# An antibody Fv against a PRC-barrel domain

The surface this antibody covers is a patchwork of strands and loops, with a few helical residues, on a PRC-barrel domain-containing protein from Rhodobacterales. Every structure and every effect on binding described here comes from computation, not experiment.

Target sequence: MTTGNHNLIAANDVSGTAVYGADNSKVGSIDRVMIDKRSGKVAYAVMTFGGVLGIGGSERPVPWNTLTYDTDLGGYKTSITEDQLKTAPQSQSGWENDRDWETRTHQTYGTQPYWI

Starting Fv: VH: QVQLVQSGAEVKKPGSSVKVSCKASGYTFTRYAYNWVRQAPGQGLEWMGRIYANPGNTDYNGKFKGRVTITADKSTSTAYMELSSLRSEDTAVYYCARSDVSSDVIQYWGQGTLVTVSS VL: DIVMTQTPLSLPVTPGEPASISCRSSKSVVSSLGIHKLYWYLQKPGQSPQLLIYQASNRFSGVPDRFSGSGSGTDFTLKISRVEAEDVGVYYCAQDKYTPVTFGGGTKVEIK

Predicted complex (target, then binder):
């Protein structure tokens, strides 16, 4: 129950927010969020990771429920591991319309799909 | 071209405050973080803190917490550092430095601002 | 605070010869996702610092390929394959895995 402390962020303010790894070091930032049109749920954060995988210019969509806001860090903490990033399916143009890619992505990160 | 232009040198008395400005140009100000690093004469580099221009959160070196305030003005693309309760050991060159938000890599430095604290 | 120890403190070099600078951190500066939070800067006489190497081994834009970085965990090395006159100055390593960001004490490279 929220006791008069509102934990809301404007969707356009999520862009630029830092993402921290398990050791509280910065690992990237959020570029944008993807919202499921039907449910209104945030489905993915599209992120940039620094120094991971070495893939330049590629978007890195991750399931939103791998991210937890941390008020002390002033950003999101990720449950994602290095092994999950290495094995995650590569995102290609149109990934947001590819249910097979989405299913494999949720399997890799161990998250329940937003559409269930 | 990326430019960080700092305000001019200042001479201050002990107990006073100084506010150094850092005007950014050649890029979108709000996509970066702005660090402040000082260098006492003949000494090494000492990080004081940084501000993320959007959303405006800060990180401070605990050595300076309580005396340093870092702010940013999006409308003028300018970062500021204010150091209060100045002491003679605060005599240094103060640098602003831009870092990449995704990695926090400090990439570009201003020209530095000499602040001299003397009686 | 993480202590960054550089050796040597002073490095006189004959032009055209290699140079090597060591940096050791008091704790690992490698993040949980394998990102090396280790950087090298050069401060030429009378100038602001400039970035040379980020994330242990990546040359920043415009940095000549005679500069290279290596290492992992707590032990890192900056190498200059052939020192040129323009390379004189003070070299600093830095880490930003932990707040506050900390710098090494510097290595002064000069022509002998």
């Amino acid at each position: 129950m929220t006791t008069g402390n509102h934990n809301l962020i404007a969707a356009n303010d999520v862009s630029g927010t830092a993402v921290y790894g398990a050791d509280n070091s910065k690992v990237g930032s959020i570029d944008r969020v993807m919202i499921d049109k039907r449910s209104g749920k945030v489905a993915y954060a599209v992120m940039t990771f620094g120094g991971v995988l070495g893939i330049g210019g590629s978007e890195r969509p991750v399931p939103w429920n791998t991210l937890t806001y941390d008020t002390d860090l002033g950003g999101y903490k990720t449950s994602i591991t290095e092994d999950q990033l290495k094995t995650a399916p590569q995102s290609q143009s149109g990934w947001e319309n590819d249910r097979d890619w989405e299913t494999r992505t949720h399997q890799t990160y161990g998250t329940q799909p937003y559409w269930i | 071209q990326v430019q960080l232009v700092q305000s001019g040198a200042e001479v201050k008395k002990p107990g006073s405050s100084v506010k150094v400005s850092c005007k950014a140009s050649g890029y979108t100000f709000t996509r970066y973080a702005y660090n402040w690093v000082r260098q006492a004469p003949g000494q090494g580099l000492e990080w004081m803190g940084r501000i993320y221009a959007n959303p405006g959160n800060t990180d401070y070196n605990g050595k300076f917490k309580g005396r340093v305030t870092i702010t940013a003005d999006k409308s003028t693309s300018t970062a500021y550092m204010e150091l209060s309760s100045l002491r003679s050991e605060d005599t240094a060159v103060y640098y602003c430095a831009r870092s990449d938000v995704s990695s926090d890599v400090i990439q570009y430095w201003g020209q530095g601002t000499l602040v001299t604290v003397s009686s | 605070d993480i202590v960054m120890t550089q050796t040597p403190l002073s490095l006189p070099v004959t032009p055209g010869e290699p140079a090597s600078i060591s940096c050791r951190s008091s704790k690992s500066v490698v993040s949980s996702l394998g990102i090396h939070k280790l950087y090298w800067y050069l401060q030429k006489p009378g100038q602001s610092p400039q970035l040379l190497i980020y994330q242990a081994s990546n040359r920043f834009s415009g940095v000549p390929d005679r500069f290279s970085g290596s290492g992992s965990g707590t032990d890192f090395t900056l190498k200059i394959s052939r020192v040129e006159a323009e390379d004189v100055g003070v070299y600093y390593c830095a880490q930003d895995k932990y707040t506050p960001v900390t710098f090494g004490g510097g290595t002064k490279v000069e022509i002998k």

Antibody residues carry H: for the heavy chain or L: for the light chain, and target residues have no prefix. Numbering is sequential along each chain. Each step mutates the parent, meaning the best design so far.

## CDR-H3 and CDR-L1 along the target's strands

Does H:Asp104 to Asn lose or gain affinity relative to the starting design? It is predicted to lose a great deal, and is dropped. This CDR-H3 aspartate lies against Lys26 and forms a salt bridge with it, whereas the variant cannot be placed reliably on the target. Asparagine has nearly the same shape, so the missing negative charge is the likely cause.

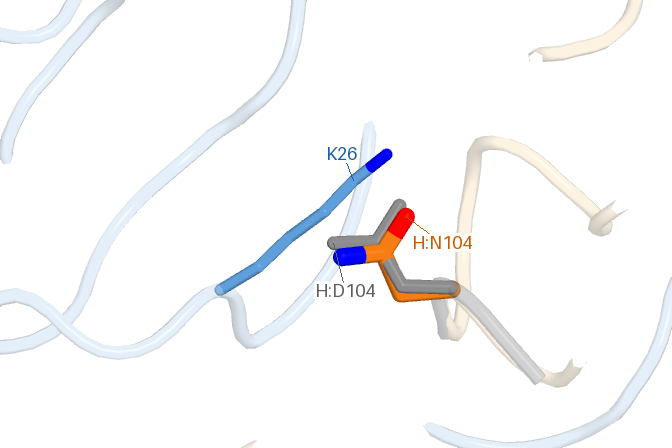
H:Asp104 to Asn beside Lys26, with the old side chain gray, the new one orange and the target blue. The close-ups each come from a single predicted structure, whose polar contacts are dashed; the text follows the consensus of the predictions, so the two can differ.

What is the net effect of L:Ile35 to Tyr? Essentially none is predicted, so isoleucine stays. From CDR-L1 it rests on Val27, Gly50 and Val52, while tyrosine rests on Phe49 and Gly50, and a backbone hydrogen bond appears between H:Ser102 and Gly28. This looks like an even trade.

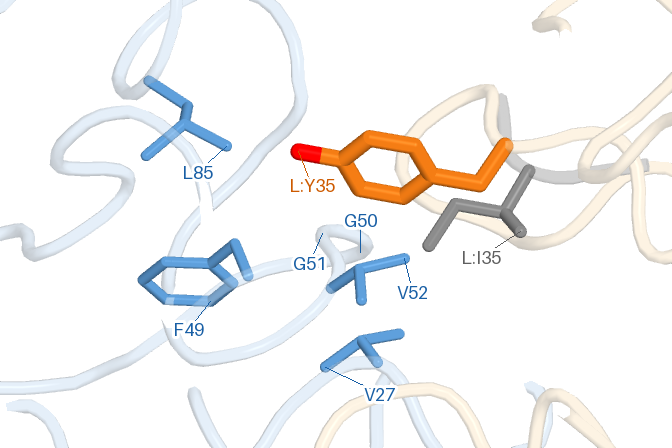
L:Ile35 to Tyr among Val27, Phe49, Gly50 and Val52.

H:Ser102 to Asp: good idea or bad idea for binding? Neither, really: modelled binding holds steady, and the parent is kept. The CDR-H3 serine only grazes Thr48 and the stretch from Lys26 to Ser29. Aspartate meets Thr48 more closely and hydrogen-bonds to it, but the cost of stripping water from a charged group may cancel the benefit.

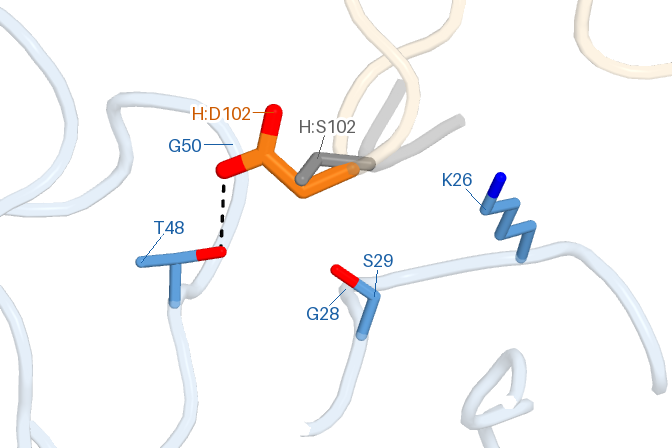
H:Ser102 to Asp near Lys26, Ser29 and Thr48.

Do H:Ser102 to Gln and L:Ile35 to Asn together lose or gain affinity? They lose predicted affinity, and neither is kept. The parent has light contact at H:Ser102 and nonpolar packing at L:Ile35, but the variant gives no trustworthy pose to compare. Crowding by glutamine and poorer packing by asparagine are both plausible, and this step cannot separate them.

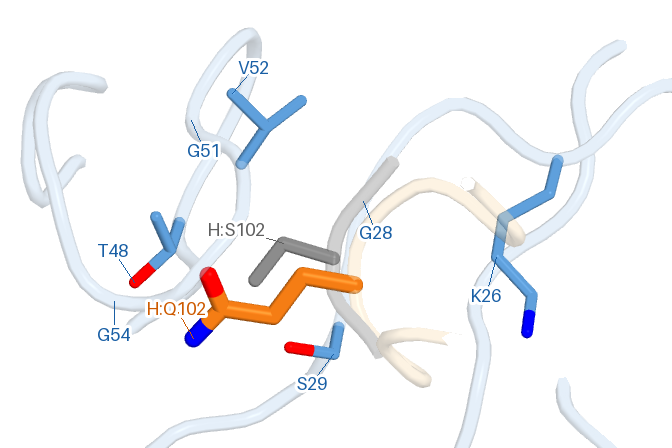
H:Ser102 to Gln with Lys26, Ser29, Thr48 and Val52.

## CDR-H2 and CDR-L1

What is the net effect of H:Asn54 to Lys? A net gain in computed binding, and the variant becomes the parent. In CDR-H2, asparagine brushes Ser15 and Gly16, and lysine brushes Asn12 and Ser15. Elsewhere L:Ser32 settles against Ala22, while L:Lys97 loses its packing with Asp23. These small shifts do not clearly explain the gain.

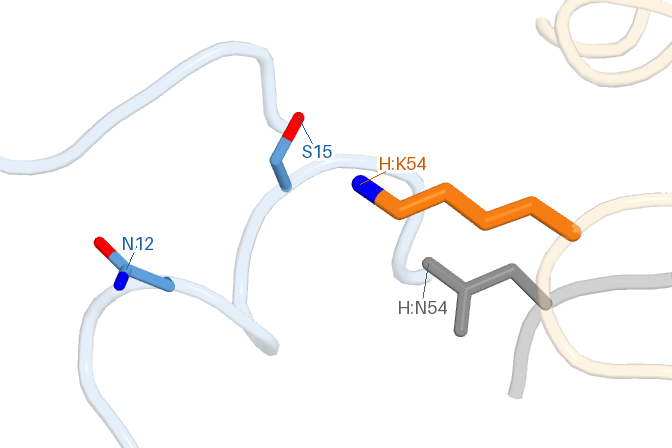
H:Asn54 to Lys beside Asn12 and Ser15.

L:Ser31 to Arg with L:Ser32 to Thr: good idea or bad? Bad, as predicted binding drops sharply, and both are discarded. L:Ser31 lightly touches Asp23, Ser25 and Val27, while L:Ser32 fits against Ala22 and Asp23 with hydrogen bonds to both. The variant has no dependable pose. A long cation or an added branch may disturb this close fit, but neither can be singled out.

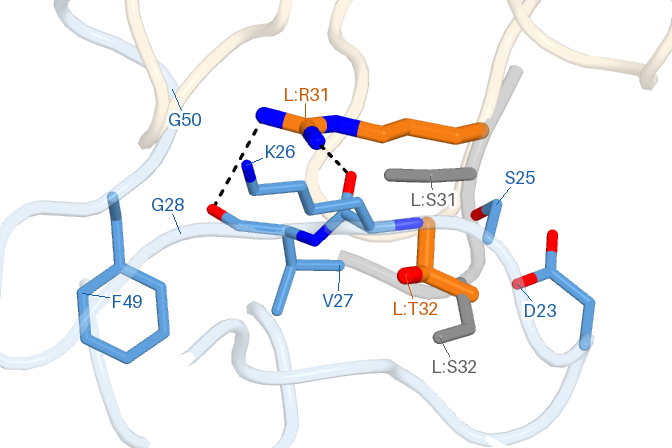
L:Ser31 to Arg and L:Ser32 to Thr near Asp23, Ser25, Lys26 and Val27.

Is affinity lost or gained with H:Ile106 to Asn plus L:Leu33 to Lys? A large loss is predicted, so the parent stands. H:Ile106 has no stable target contact, whereas L:Leu33 lies on a largely hydrophobic patch of Val27, Phe49, Ile80 and Thr81. How the variant would sit is uncertain. Burying a charge there should be costly, though the heavy-chain mutation could also unsettle CDR-H3.

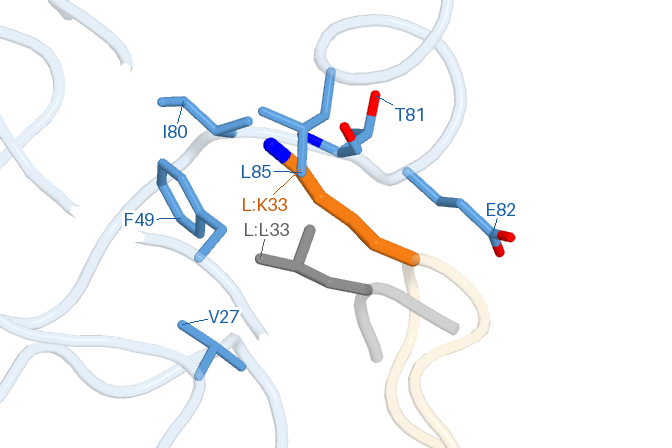
L:Leu33 to Lys, laid onto the parent's pose, among Val27, Phe49, Ile80 and Thr81.

What does L:Lys37 to Asp do to binding overall? It brings a predicted net loss, and lysine stays. Lysine donates a hydrogen bond to the backbone of Lys26, while the shorter aspartate, ordinarily no donor, makes no lasting contact. That probably contributes, along with lost CDR-L1 packing at Ala22 and Ile80. New contacts from H:Lys54 to Asn12 and from L:Leu33 to Glu82 apparently do not compensate.

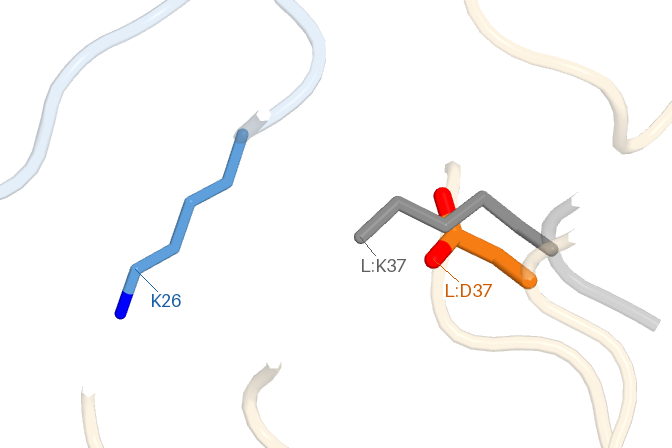
L:Lys37 to Asp beside Lys26.

Is H:Asn57 to Lys with L:Ser31 to Asn a good idea or a bad one? A good one: computed affinity rises, and both mutations carry forward. H:Asn57 has no settled contact, while lysine just reaches Tyr20, Leu73 and Gly74. L:Asn31 replaces serine's glancing contacts with a hydrogen bond to the Lys26 backbone, plausibly because its amide reaches farther. Meanwhile H:Lys54 bonds to the Asn12 backbone, and L:Ser32 loses its hydrogen bonds to Ala22 and Asp23 and its packing on Ala22. The credit belongs to the pair, since neither is tested alone.

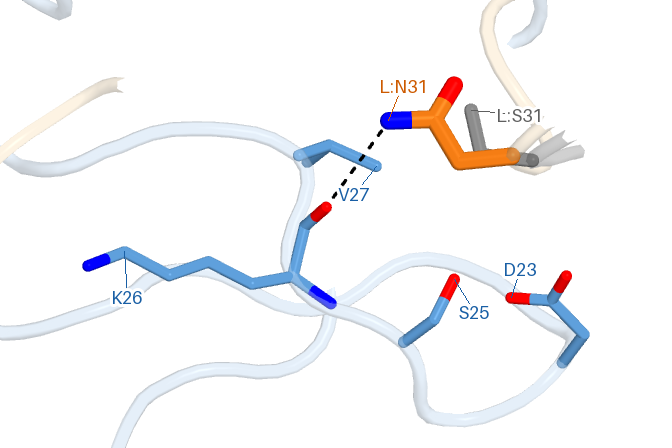
L:Ser31 to Asn with Asp23, Ser25, Lys26 and Val27.

## The light-chain loops

Does L:Leu33 to Phe lose or gain affinity? It gains predicted affinity and joins the parent. Leucine at this point contacts Val27, Ile80, Thr81 and Leu85. Phenylalanine gives up Thr81, keeps the others and adds Phe49 and Thr78. The broad aromatic ring probably fills this hydrophobic patch more completely.

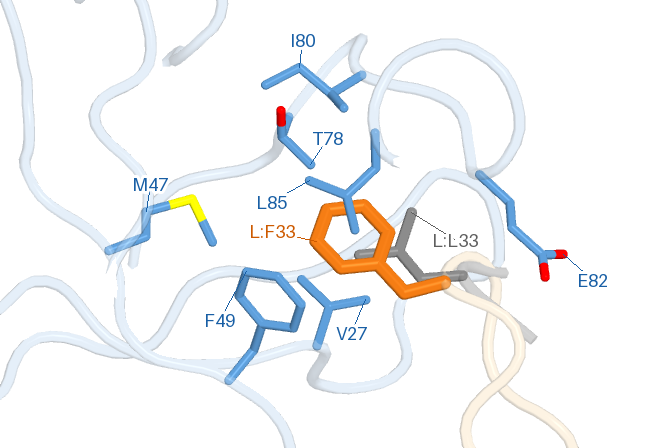
L:Leu33 to Phe among Val27, Phe49, Thr78, Ile80 and Leu85.

What is the net effect of L:Thr99 to Ile? A net loss in modelled binding, so threonine stays. Neither residue holds a target contact from this CDR-L3 position, which suggests an indirect effect. The hydrogen bond from H:Ser102 to Thr48 disappears, as does the packing of L:Tyr54 on Val52, while other residues gain contacts with Ser15, Asp23 and Gly50. These mixed changes leave the cause unclear.

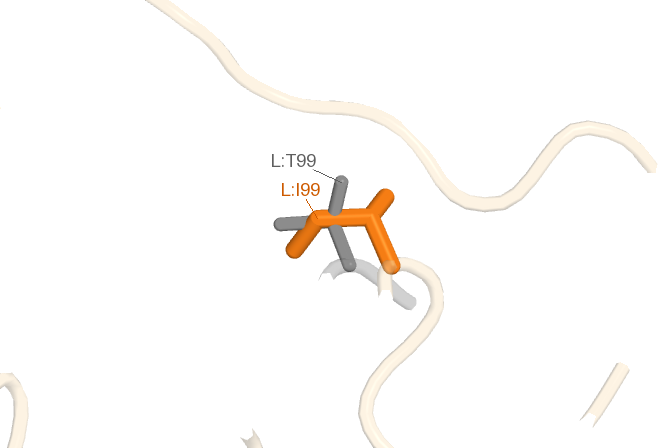
L:Thr99 to Ile, with no target residue close enough to draw.

L:Phe33 to Thr: good idea or bad? Bad, with a steep fall in expected binding, so phenylalanine is retained. Threonine still touches Val27, Phe49 and Leu85 but loses Thr78 and Ile80. A small, partly polar side chain seems to leave the patch underfilled, which agrees with the advantage of phenylalanine over leucine.

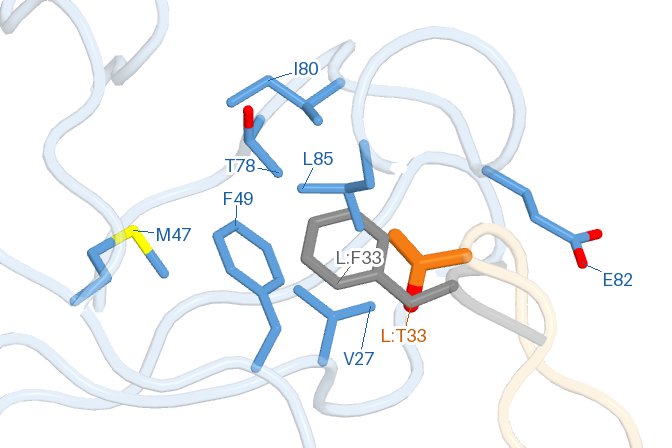
L:Phe33 to Thr among Val27, Phe49, Thr78, Ile80 and Leu85.

Does L:Ile35 to Thr lose or gain affinity? Neither, by prediction, and the parent is unchanged. By now isoleucine only skims Val27, Phe49 and Gly50, and threonine makes no persistent contact. With tyrosine also neutral earlier, this position appears to contribute little.

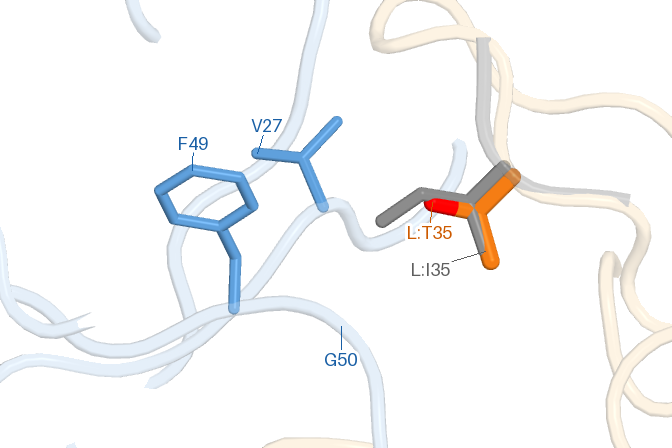
L:Ile35 to Thr near Val27, Phe49 and Gly50.

What is the net result of L:Ser32 to Tyr? A predicted gain in binding, giving a new parent. Serine here only brushes Gly21, Ala22, Asp23, Val27 and Glu82. Tyrosine lies against the loop from Gly21 to Asp23, and its backbone hydrogen-bonds to Ser25. Next door, L:Phe33 exchanges Thr78 for Glu82. The target's small glycine and alanine probably leave a surface that a flat ring covers well.

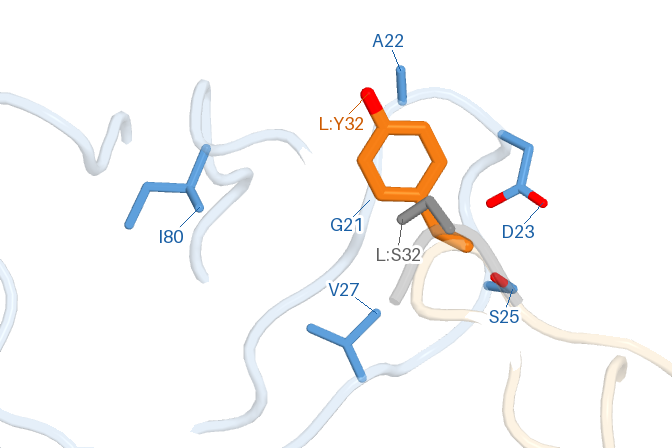
L:Ser32 to Tyr beside Gly21, Ala22, Asp23 and Ser25.

## CDR-H3 from Lys26 to the glycine-rich loop

H:Val101 to Pro: good idea or bad? Neither, since computed binding barely moves, and valine stays. Both residues hydrogen-bond to Lys26 through their backbone. Proline lacks an amide hydrogen but keeps its carbonyl, which presumably makes the bond whichever side chain is present.

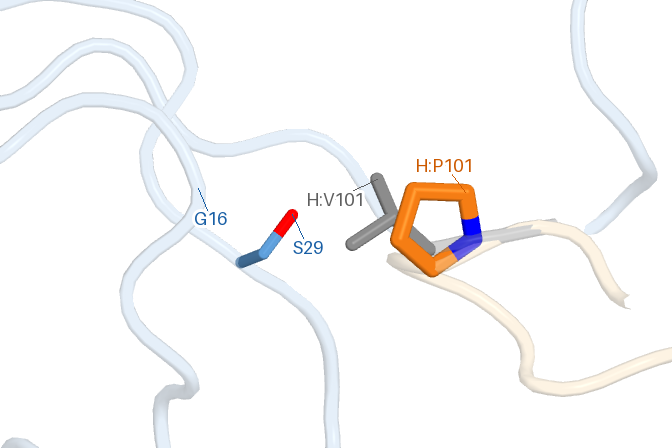
H:Val101 to Pro with Gly16 and Ser29.

Is affinity lost or gained with H:Ser102 to Ala? Neither is predicted, and serine remains. In this parent it hydrogen-bonds to the backbones and side chains of Ser29 and Thr48, while alanine simply rests against Thr48. Elsewhere L:Phe33 gains Thr81 and L:Tyr54 loses Val52. The serine's bonds may be worth little more than those it would make with water.

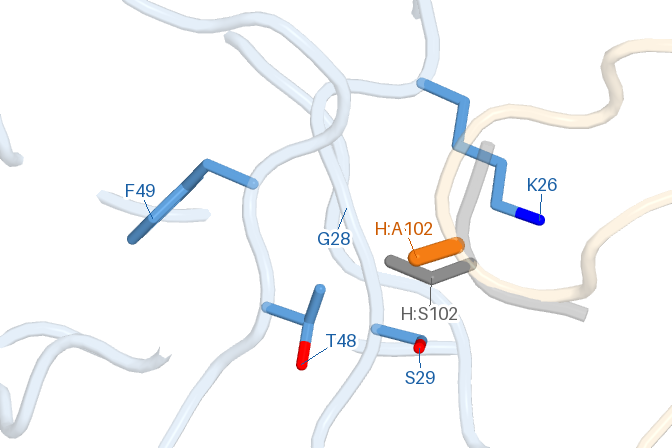
H:Ser102 to Ala near Gly28, Ser29 and Thr48.

What is the net effect of H:Asp100 to Glu? No appreciable effect is expected, and the mutation is left behind. Aspartate grazes Gly51 and Leu53, and glutamate grazes Val52 and Leu53. H:Pro55 gains packing with Gly16, as does H:Ser102 with Thr48, to no evident benefit. The longer acid keeps the same charge and seems to find no partner on this nonpolar loop.

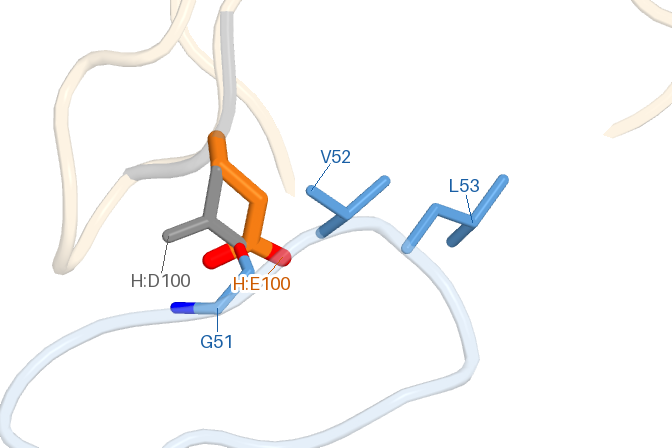
H:Asp100 to Glu beside Gly51, Val52 and Leu53.

## The whole interface

The best design combines H:Asn54 to Lys, H:Asn57 to Lys, L:Ser31 to Asn, L:Ser32 to Tyr and L:Leu33 to Phe. It is predicted to bind far better than the start, with a confidently modelled interface.

Final Fv: VH: QVQLVQSGAEVKKPGSSVKVSCKASGYTFTRYAYNWVRQAPGQGLEWMGRIYAKPGKTDYNGKFKGRVTITADKSTSTAYMELSSLRSEDTAVYYCARSDVSSDVIQYWGQGTLVTVSS VL: DIVMTQTPLSLPVTPGEPASISCRSSKSVVNYFGIHKLYWYLQKPGQSPQLLIYQASNRFSGVPDRFSGSGSGTDFTLKISRVEAEDVGVYYCAQDKYTPVTFGGGTKVEIK

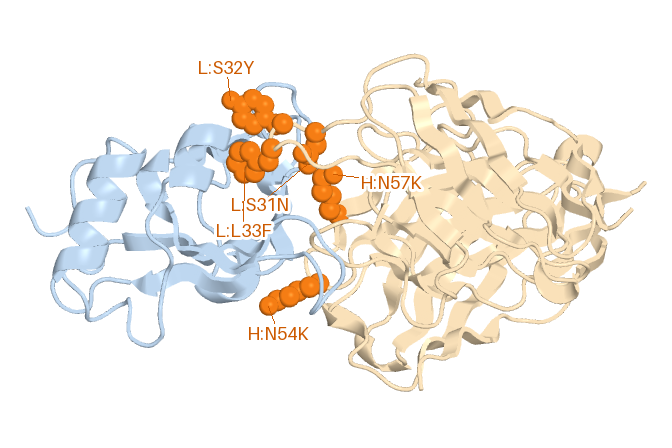
The final complex, with the target pale blue, the binder pale orange and side chains that differ from the start as orange spheres.

The predictions favor a binder that surrounds Lys26, with a negative charge at H:Asp104 and hydrogen bonds from H:Tyr52, L:Asn31 and the H:Val101 backbone. They also favor aromatic rings in CDR-L1: L:Phe33 on the hydrophobic patch around Val27, Ile80 and Leu85, and L:Tyr32 over the Gly21 loop, where L:Lys97 forms a salt bridge with Asp23. In CDR-H2, H:Lys54 is preferred to asparagine, while H:Lys57 is supported only together with L:Asn31.

The single mutations at H:Asp100, H:Val101, H:Ser102 and L:Ile35 change predicted binding little, even when contacts come or go. The predictions argue against neutralizing H:Asp104, reversing the charge of L:Lys37 or replacing L:Thr99 with isoleucine. They also disfavor arginine at L:31 paired with threonine at L:32, glutamine at H:102 paired with asparagine at L:35, and a small polar or, probably, charged side chain at L:33.